The starting design is a nanobody (VHH) of 124 residues, and its target is the EIIA component of a bacterial ascorbate-specific phosphotransferase system. At the outset, the nanobody has no reliably predicted position on the target.

Target: MLLQDILDNHLTSYHTSFSTWQEAIQGCGETLIQEGFIDERYVEAIIQCVTEYGPYIVLVKDVAMPHSTLGAEGVYKTGIGFMKVETPVVFDEHDREKDARLFFTLAAVNSDQHLENMMQLSELLMNEEIVRDLLEVQNDDDLRKVIEKYN

Starting design: QVQLVESGGGLVQAGGSLRLSCAASGRTNSILLMGWFRQAPGKEREFVAAISSRDGTTYYADSVKGRFTISRDNAKNTVYLQMNSLKPEDTAVYYCAAGLMSSGPTAPEFYDYWGQGTQVTVSS

A model of the two together, with the target as the first chain:
């Protein structure tokens, strides 16, 4: 199960707020860097892409899937990180439908694995009940309860 | 995981009409964006039209506005491109594309799946 893998790989983090969306993207990469999945170049690439193209990473309101359109530079292992933020992160003050509180950061060493991660995550997050429950998660114990409920 | 199959291409005289279809199969519930691109020999692939699966918003290249209409049949997971008042400069291979994100509807790098293409030839 995707959420169990995130938990088992120690790729979860929880925050109250960030001052900017750039800092939020830096935050969502921290566990992936600590666990050897990516380095700072990948985080900078995501920020560069969002700066150039706007918040394309937002799947639906409240849910972002940070990833780079520039390939796999700075990616060493394939995995997904999870970050929960209590105060919505604002990407565009003129489009609050792009606000996000759930961040699933996608790292993949090649295009096939990236596409599989995108597909798995999109299928999970199209379940409105799961998203509703994830928005109330504040720690790993809460995340375990969500995993148990939908397993 | 998603397969896209185009149909409806062919030879038509200028001023005529064609309707292209794109049938999506496989893991289609996550598709948020369906689009059409075209490529003439020796040219770069260019955006034609797109439709959002969530709200039905449509997007058109300036060169086809008023002549082409994109639509979707949700029950069949099929997207259509109605092409009217065709011109010789519309001659190209037309590709269906699908995206798992709804952003960047005119940019090919935001589409994750591509069909093999269908030829449209408009003669004078």
């Amino acid at each position: 199960m995707l959420l169990q893998d995130i938990l088992d790989n120690h790729l979860t983090s929880y925050h109250t707020s960030f001052s900017t969306w750039q800092e939020a993207i830096q935050g969502c990469g921290e566990t992936l860097i600590q666990e050897g999945f990516i380095d700072e170049r990948y985080v900078e690439a995501i920020i560069q892409c969002v700066t150039e193209y706007g918040p394309y990473i937002v799947l639906v309101k409240d849910v972002a899937m940070p990833h780079s359109t520039l390939g796999a530079e700075g990616v060493y292992k394939t995995g997904i990180g999870f970050m929960k933020v209590e105060t919505p992160v604002v990407f565009d003050e003129h489009d609050r439908e792009k606000d996000a509180r759930l961040f699933f950061t996608l790292a993949a060493v090649n295009s096939d694995q990236h596409l599989e991660n995108m597909m798995q995550l999109s299928e999970l997050l199209m379940n409105e009940e799961i998203v509703r429950d994830l928005l109330e998660v504040q720690n790993d114990d809460d995340l375990r309860k969500v995993i148990e409920k939908y397993n | 995981q998603v397969q896209l199959v185009e149909s409806g291409g062919g030879l038509v005289q200028a001023g005529g009409s064609l309707r292209l279809s794109c049938a999506a199969s496989g893991r289609t519930n996550s598709i948020l964006l369906m689009g059409w691109f075209r490529q003439a020999p020796g040219k770069e692939r260019e955006f034609v039209a797109a439709i959002s699966s969530r709200d039905g918003t449509t997007y058109y290249a300036d060169s086809v506005k008023g002549r082409f209409t994109i639509s979707r049949d949700n029950a069949k997971n099929t997207v259509y491109l109605q092409m009217n008042s065709l011109k010789p400069e519309d001659t190209a291979v037309y590709y269906c594309a699908a995206g798992l994100m709804s952003s960047g509807p005119t940019a090919p790098e935001f589409y994750d799946y591509w069909g093999q293409g269908t030829q449209v030839t408009v003669s004078s």

All structures and binding outcomes here are computed, and nothing is measured. Numbering is sequential along each chain, not by an antibody scheme. Mutations are always in the binder, and each variant is built on and compared with the running best.

## Variant 1

What does R27Y do in CDR1?

Prediction: The variant binds more weakly and is dropped. Tyrosine replaces a positive charge with an aromatic ring, but neither design docks convincingly, so contacts cannot explain the difference.

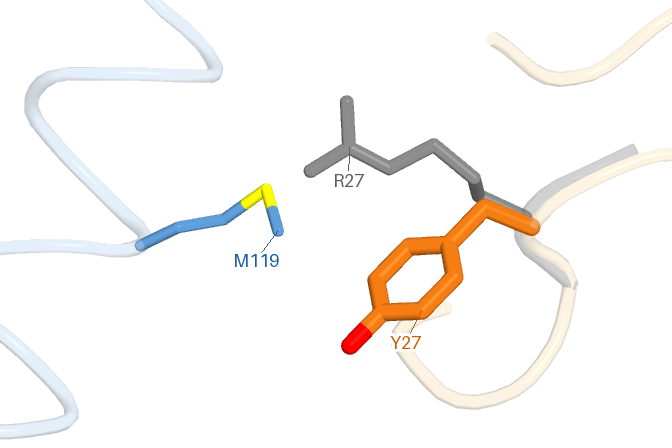
R27Y near target M119, with the old binder laid onto the new pose, the old side chain gray, the new orange and target residues blue. The close-ups each come from a single predicted structure, whose polar contacts are dashed; a bond that most other predictions lack is treated as absent in the text.

## Variant 2

How does CDR3 respond to L100A+Y113A?

Prediction: The pair is computed to be unfavorable. It removes hydrophobic bulk that could cover target surface, though with the placement still uncertain, neither mutation can be singled out.

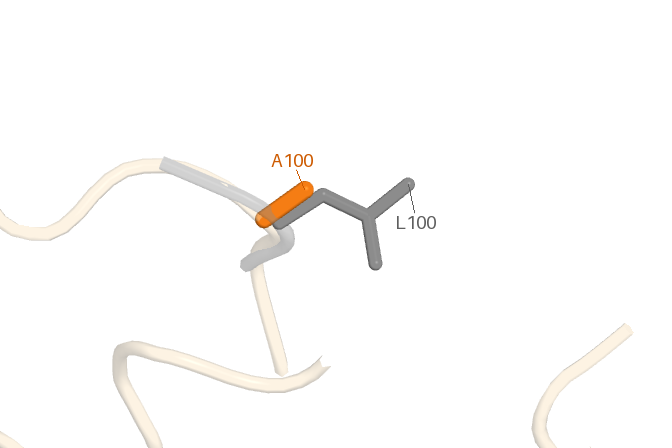
L100A, with the old binder laid onto the new pose and no target residue close enough to draw.

## Variant 3

What follows from D112H in CDR3?

Prediction: Binding is computed to tighten, and D112H is carried forward. A credible pose emerges, with H112 against the target's helical L115 and M118. A largely neutral ring probably suits this hydrophobic patch better than aspartate, whose charge is costly to bury.

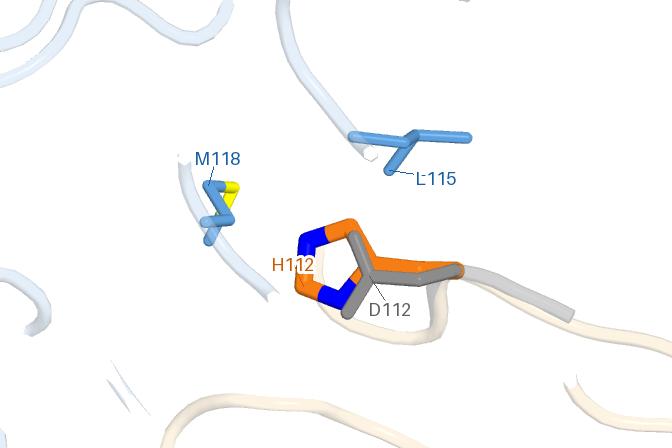
D112H with target L115 and M118.

## Variant 4

Can leucine serve in CDR1, as R27L?

Prediction: This variant binds more weakly. In the running best, R27 forms salt bridges with target E116 and E123 while lying against M119. Leucine cannot pair with glutamates, and the pose becomes uncertain.

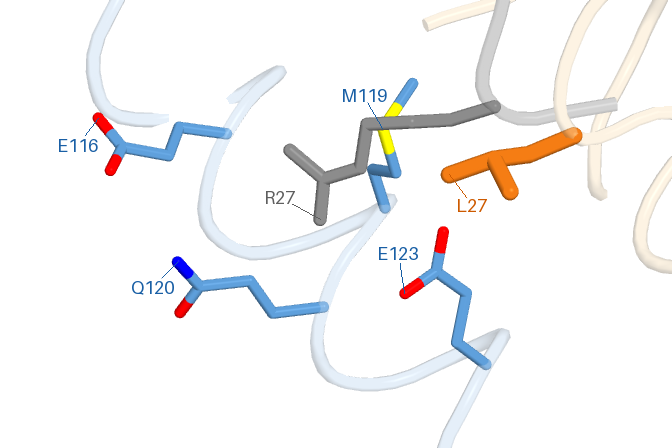
R27L with target E116, M119, Q120 and E123.

## Variant 5

What about a polar side chain, R27N?

Prediction: Weaker binding is expected, and the docking is unreliable. Asparagine can form hydrogen bonds, but it is short and neutral, so polarity alone seems insufficient beside target E116 and E123.

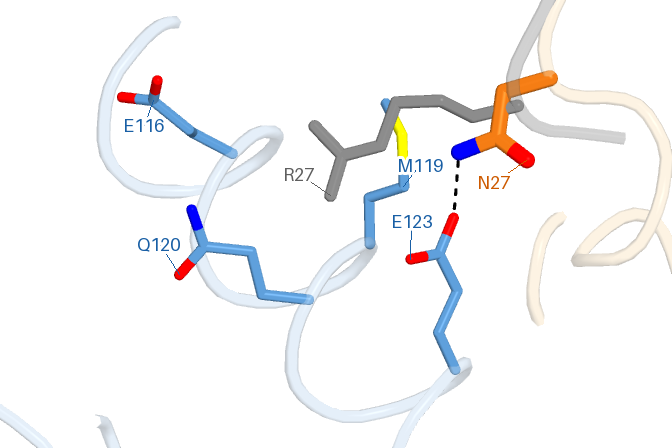
R27N with target E116, M119, Q120 and E123.

## Variant 6

How does S102Q+E109Y fare in CDR3?

Prediction: The combination is computed to be unfavorable, with no dependable pose. Beforehand, S102 only grazes target L59 and K98, and E109 hydrogen-bonds to target Y53. Both replacements are larger, and either might crowd the interface.

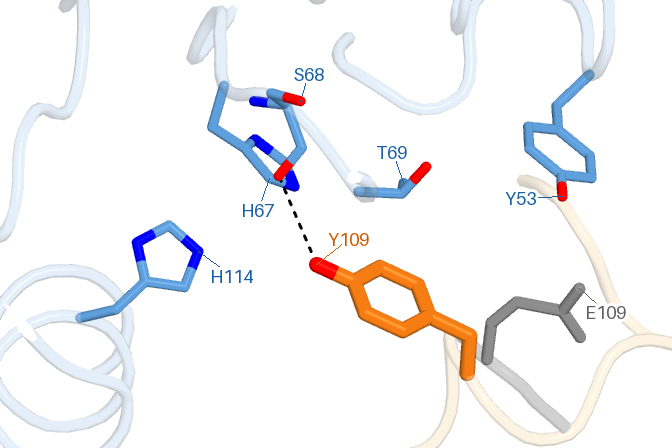
E109Y with target Y53, H67, S68, T69 and H114.

## Variant 7

What happens with M101S in CDR3?

Prediction: The nanobody binds more weakly and loses its defined placement. M101 nestles among the target's loop residues I57, V58 and L59 and its helical M118. Small, polar serine likely leaves that greasy space unfilled.

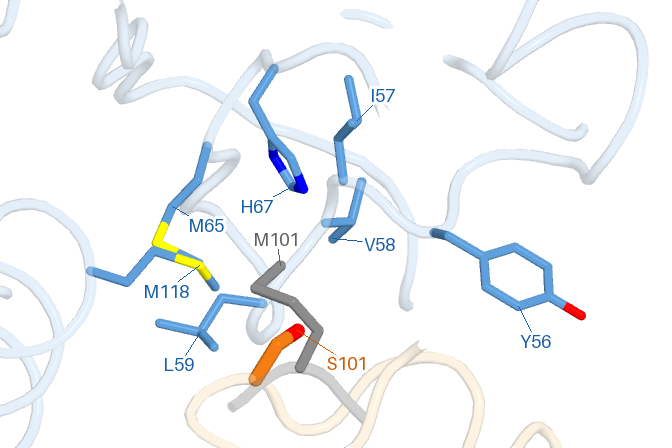
M101S with target residues including I57, V58, L59 and M118.

## Variant 8

How does CDR1 take S30P?

Prediction: It is computed to be favorable and joins the running best. Where serine only brushes target M119, S122 and E123, proline rests firmly against them. Binder Q1 also gains a hydrogen bond to target E116. The ring may both add contact surface and steady the loop.

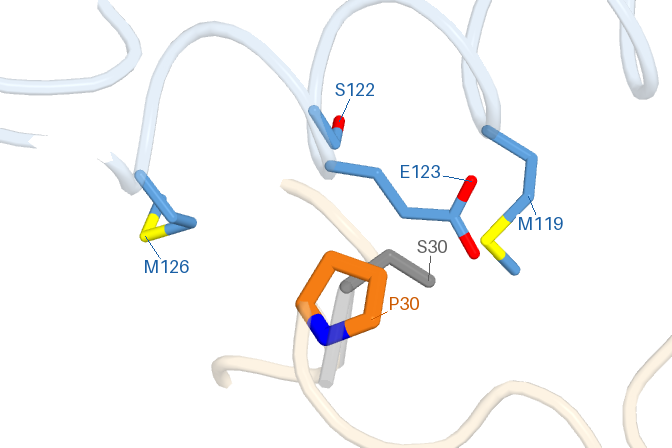
S30P with target M119, S122, E123 and M126.

## Variant 9

What does a negative charge do in CDR3, with S103D?

Prediction: Binding is essentially unchanged, so S103 stays. Both residues lie against target Y56, and the hydrogen bond to target K98 becomes a salt bridge. The cost of stripping water from the charges may cancel their attraction.

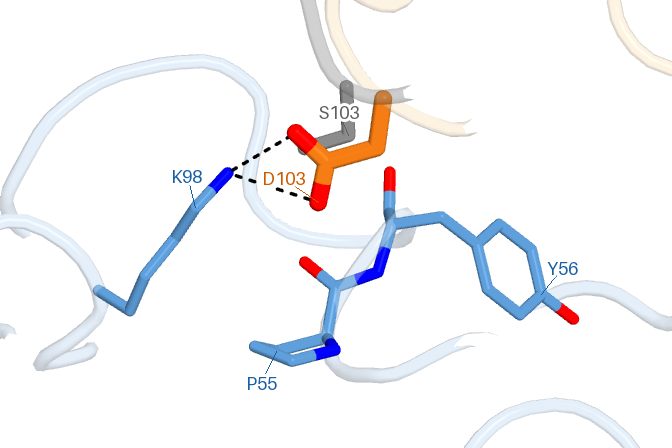
S103D with target P55, Y56 and K98.

## Variant 10

What is the effect of F110P in CDR3?

Prediction: The variant binds far more weakly, without a trustworthy pose. F110 lies against target Y53 and Y56. Proline removes this aromatic contact and may also distort the backbone.

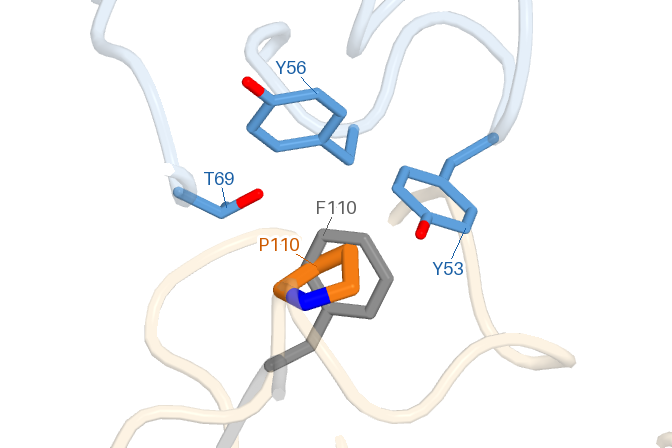
F110P with target Y53, Y56 and T69.

## Variant 11

Where does L100W+H112K in CDR3 lead?

Prediction: The pair is computed to be strongly unfavorable, and the docking becomes doubtful. L100 covers target M118 and M119, while H112 covers L115 and M118. Tryptophan may be too large, or lysine's charge unwelcome on this nonpolar surface; the variant cannot separate these possibilities.

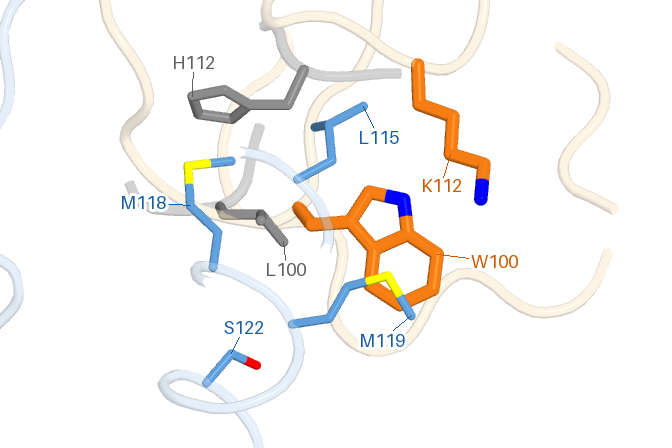
L100W+H112K with target L115, M118, M119 and S122.

## Variant 12

Can lysine stand in for arginine in CDR1, as R27K?

Prediction: Binding is computed to weaken. K27 retains the salt bridge to target E123 but loses E116 and M119, and binder Q1 loses its hydrogen bond to E116. Arginine's longer reach and broad guanidinium group appear to matter beyond charge alone.

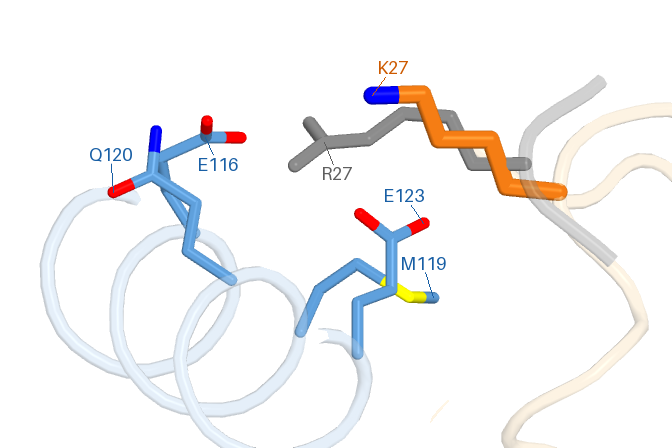
R27K with target E116, M119, Q120 and E123.

## Variant 13

And a long, neutral side chain, R27M?

Prediction: Much weaker binding is expected, with no reliable placement. Methionine could in principle touch target M119, but it offers no charge to E116 or E123. Length alone apparently cannot replace arginine.

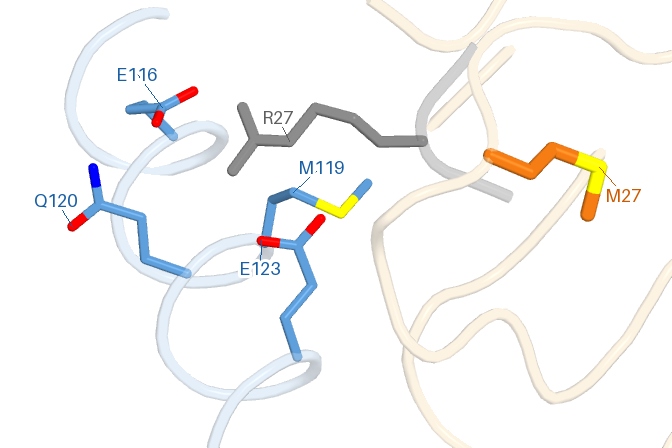
R27M laid onto the earlier design's pose, with target E116, M119, Q120 and E123.

## Variant 14

What comes of G99S in CDR3?

Prediction: The variant binds more tightly and becomes the running best. Neither residue touches the target consistently, and binder M101 even loses contact with target M118, so contacts do not explain the gain. Serine may restrict a flexible backbone.

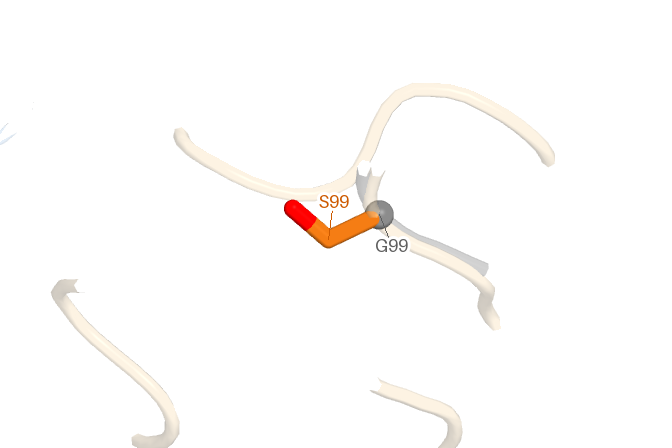
G99S, with no target residue close enough to draw.

## Variant 15

How does F110V compare in CDR3?

Prediction: It is computed to be unfavorable. F110 now touches target Y53, Y56 and T69, whereas valine reaches only Y56. Binder M101 trades target V58 for Y56 and H67, and binder A107 meets Y53, but these shifts apparently cannot make up for the missing ring.

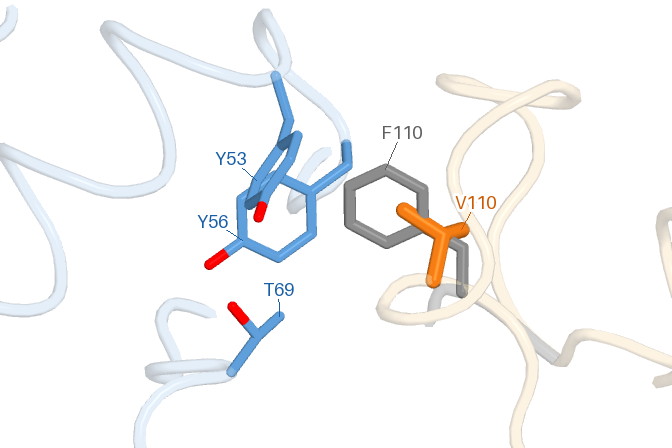
F110V with target Y53, Y56 and T69.

## Variant 16

What does M101P do to CDR3?

Prediction: The nanobody binds far more weakly, and its position becomes uncertain. M101 reaches target I57, V58, L59 and M65 in the running best. Like serine, proline is probably too short for this space, and it may also bend the loop.

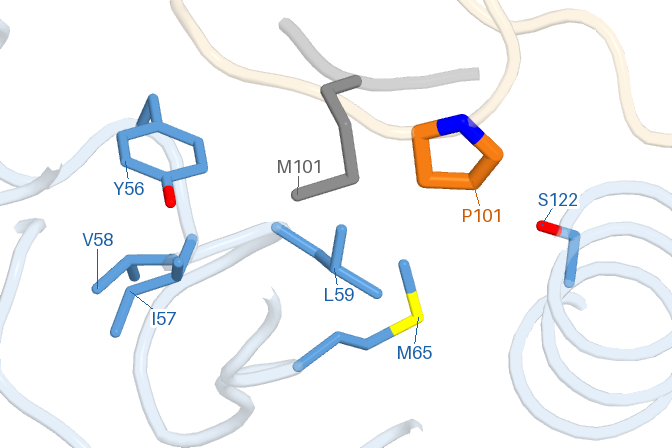
M101P with target residues including I57, V58, L59 and M65.

## Variant 17

What about Y113P, at the end of CDR3?

Prediction: This mutation is computed to be strongly unfavorable, leaving no convincing pose. Y113 lies across target L115 and M119. Proline gives up that broad ring and a backbone NH, and either loss could matter.

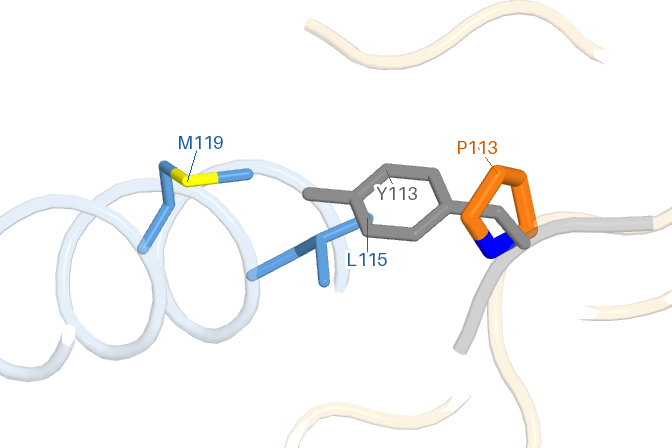
Y113P laid onto the earlier design's pose, with target L115 and M119.

## Variant 18

How does N29A+E109Q play out across CDR1 and CDR3?

Prediction: Tighter binding is expected, and both mutations are kept. N29 has no consistent target contact, whereas A29 meets target M126, as binder P30 now does too. Q109 only skims target Y53, giving up the hydrogen bond and close contact of E109. Added nonpolar contact may outweigh that loss, but neither mutation is tested alone.

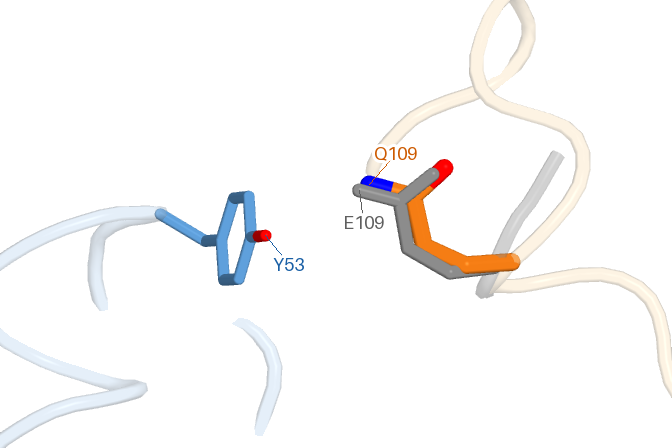
E109Q with target Y53.

## What the target wants

The overall best carries N29A+S30P+G99S+E109Q+D112H. It is predicted to bind far more tightly than the starting design, with a confidently modelled interface.

Final design: QVQLVESGGGLVQAGGSLRLSCAASGRTAPILLMGWFRQAPGKEREFVAAISSRDGTTYYADSVKGRFTISRDNAKNTVYLQMNSLKPEDTAVYYCAASLMSSGPTAPQFYHYWGQGTQVTVSS

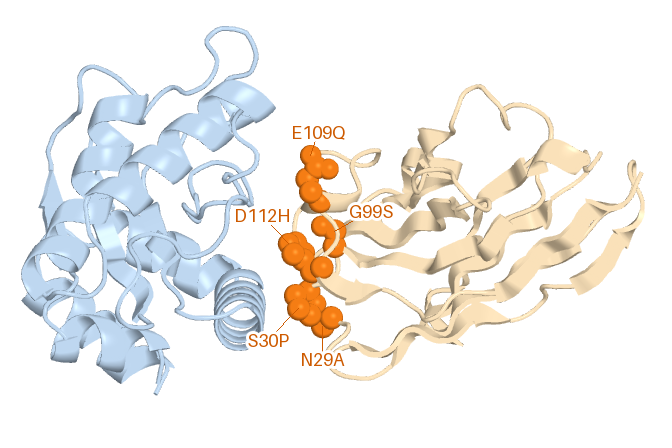
The final complex, with the target pale blue, the binder pale orange and side chains that differ from the start as orange spheres.

The predictions favor a mostly hydrophobic interface anchored by binder R27, which pairs with target E116 and E123. Along the same target helix, compact A29 meets M126, and P30 lies against M119, S122, E123 and M126. Binder L100, H112 and Y113 cover target L115, M118 and M119 with aliphatic bulk and largely neutral rings.

Toward the target's loops, the predictions favor a long, flexible, nonpolar side chain at binder 101, where methionine finally touches I57, L59, M65 and M118. They favor an aromatic ring at binder 110 against target Y53, Y56 and T69. Binder 103 accepts serine or aspartate beside target Y56, and serine is preferred to glycine at binder 99, possibly for loop shape.

The predictions argue against replacing R27, even with lysine, shrinking M101 or F110, and keeping aspartate at 112. Proline suits binder position 30 but is best avoided at 101, 110 and 113, where it displaces large side chains that carry the interface.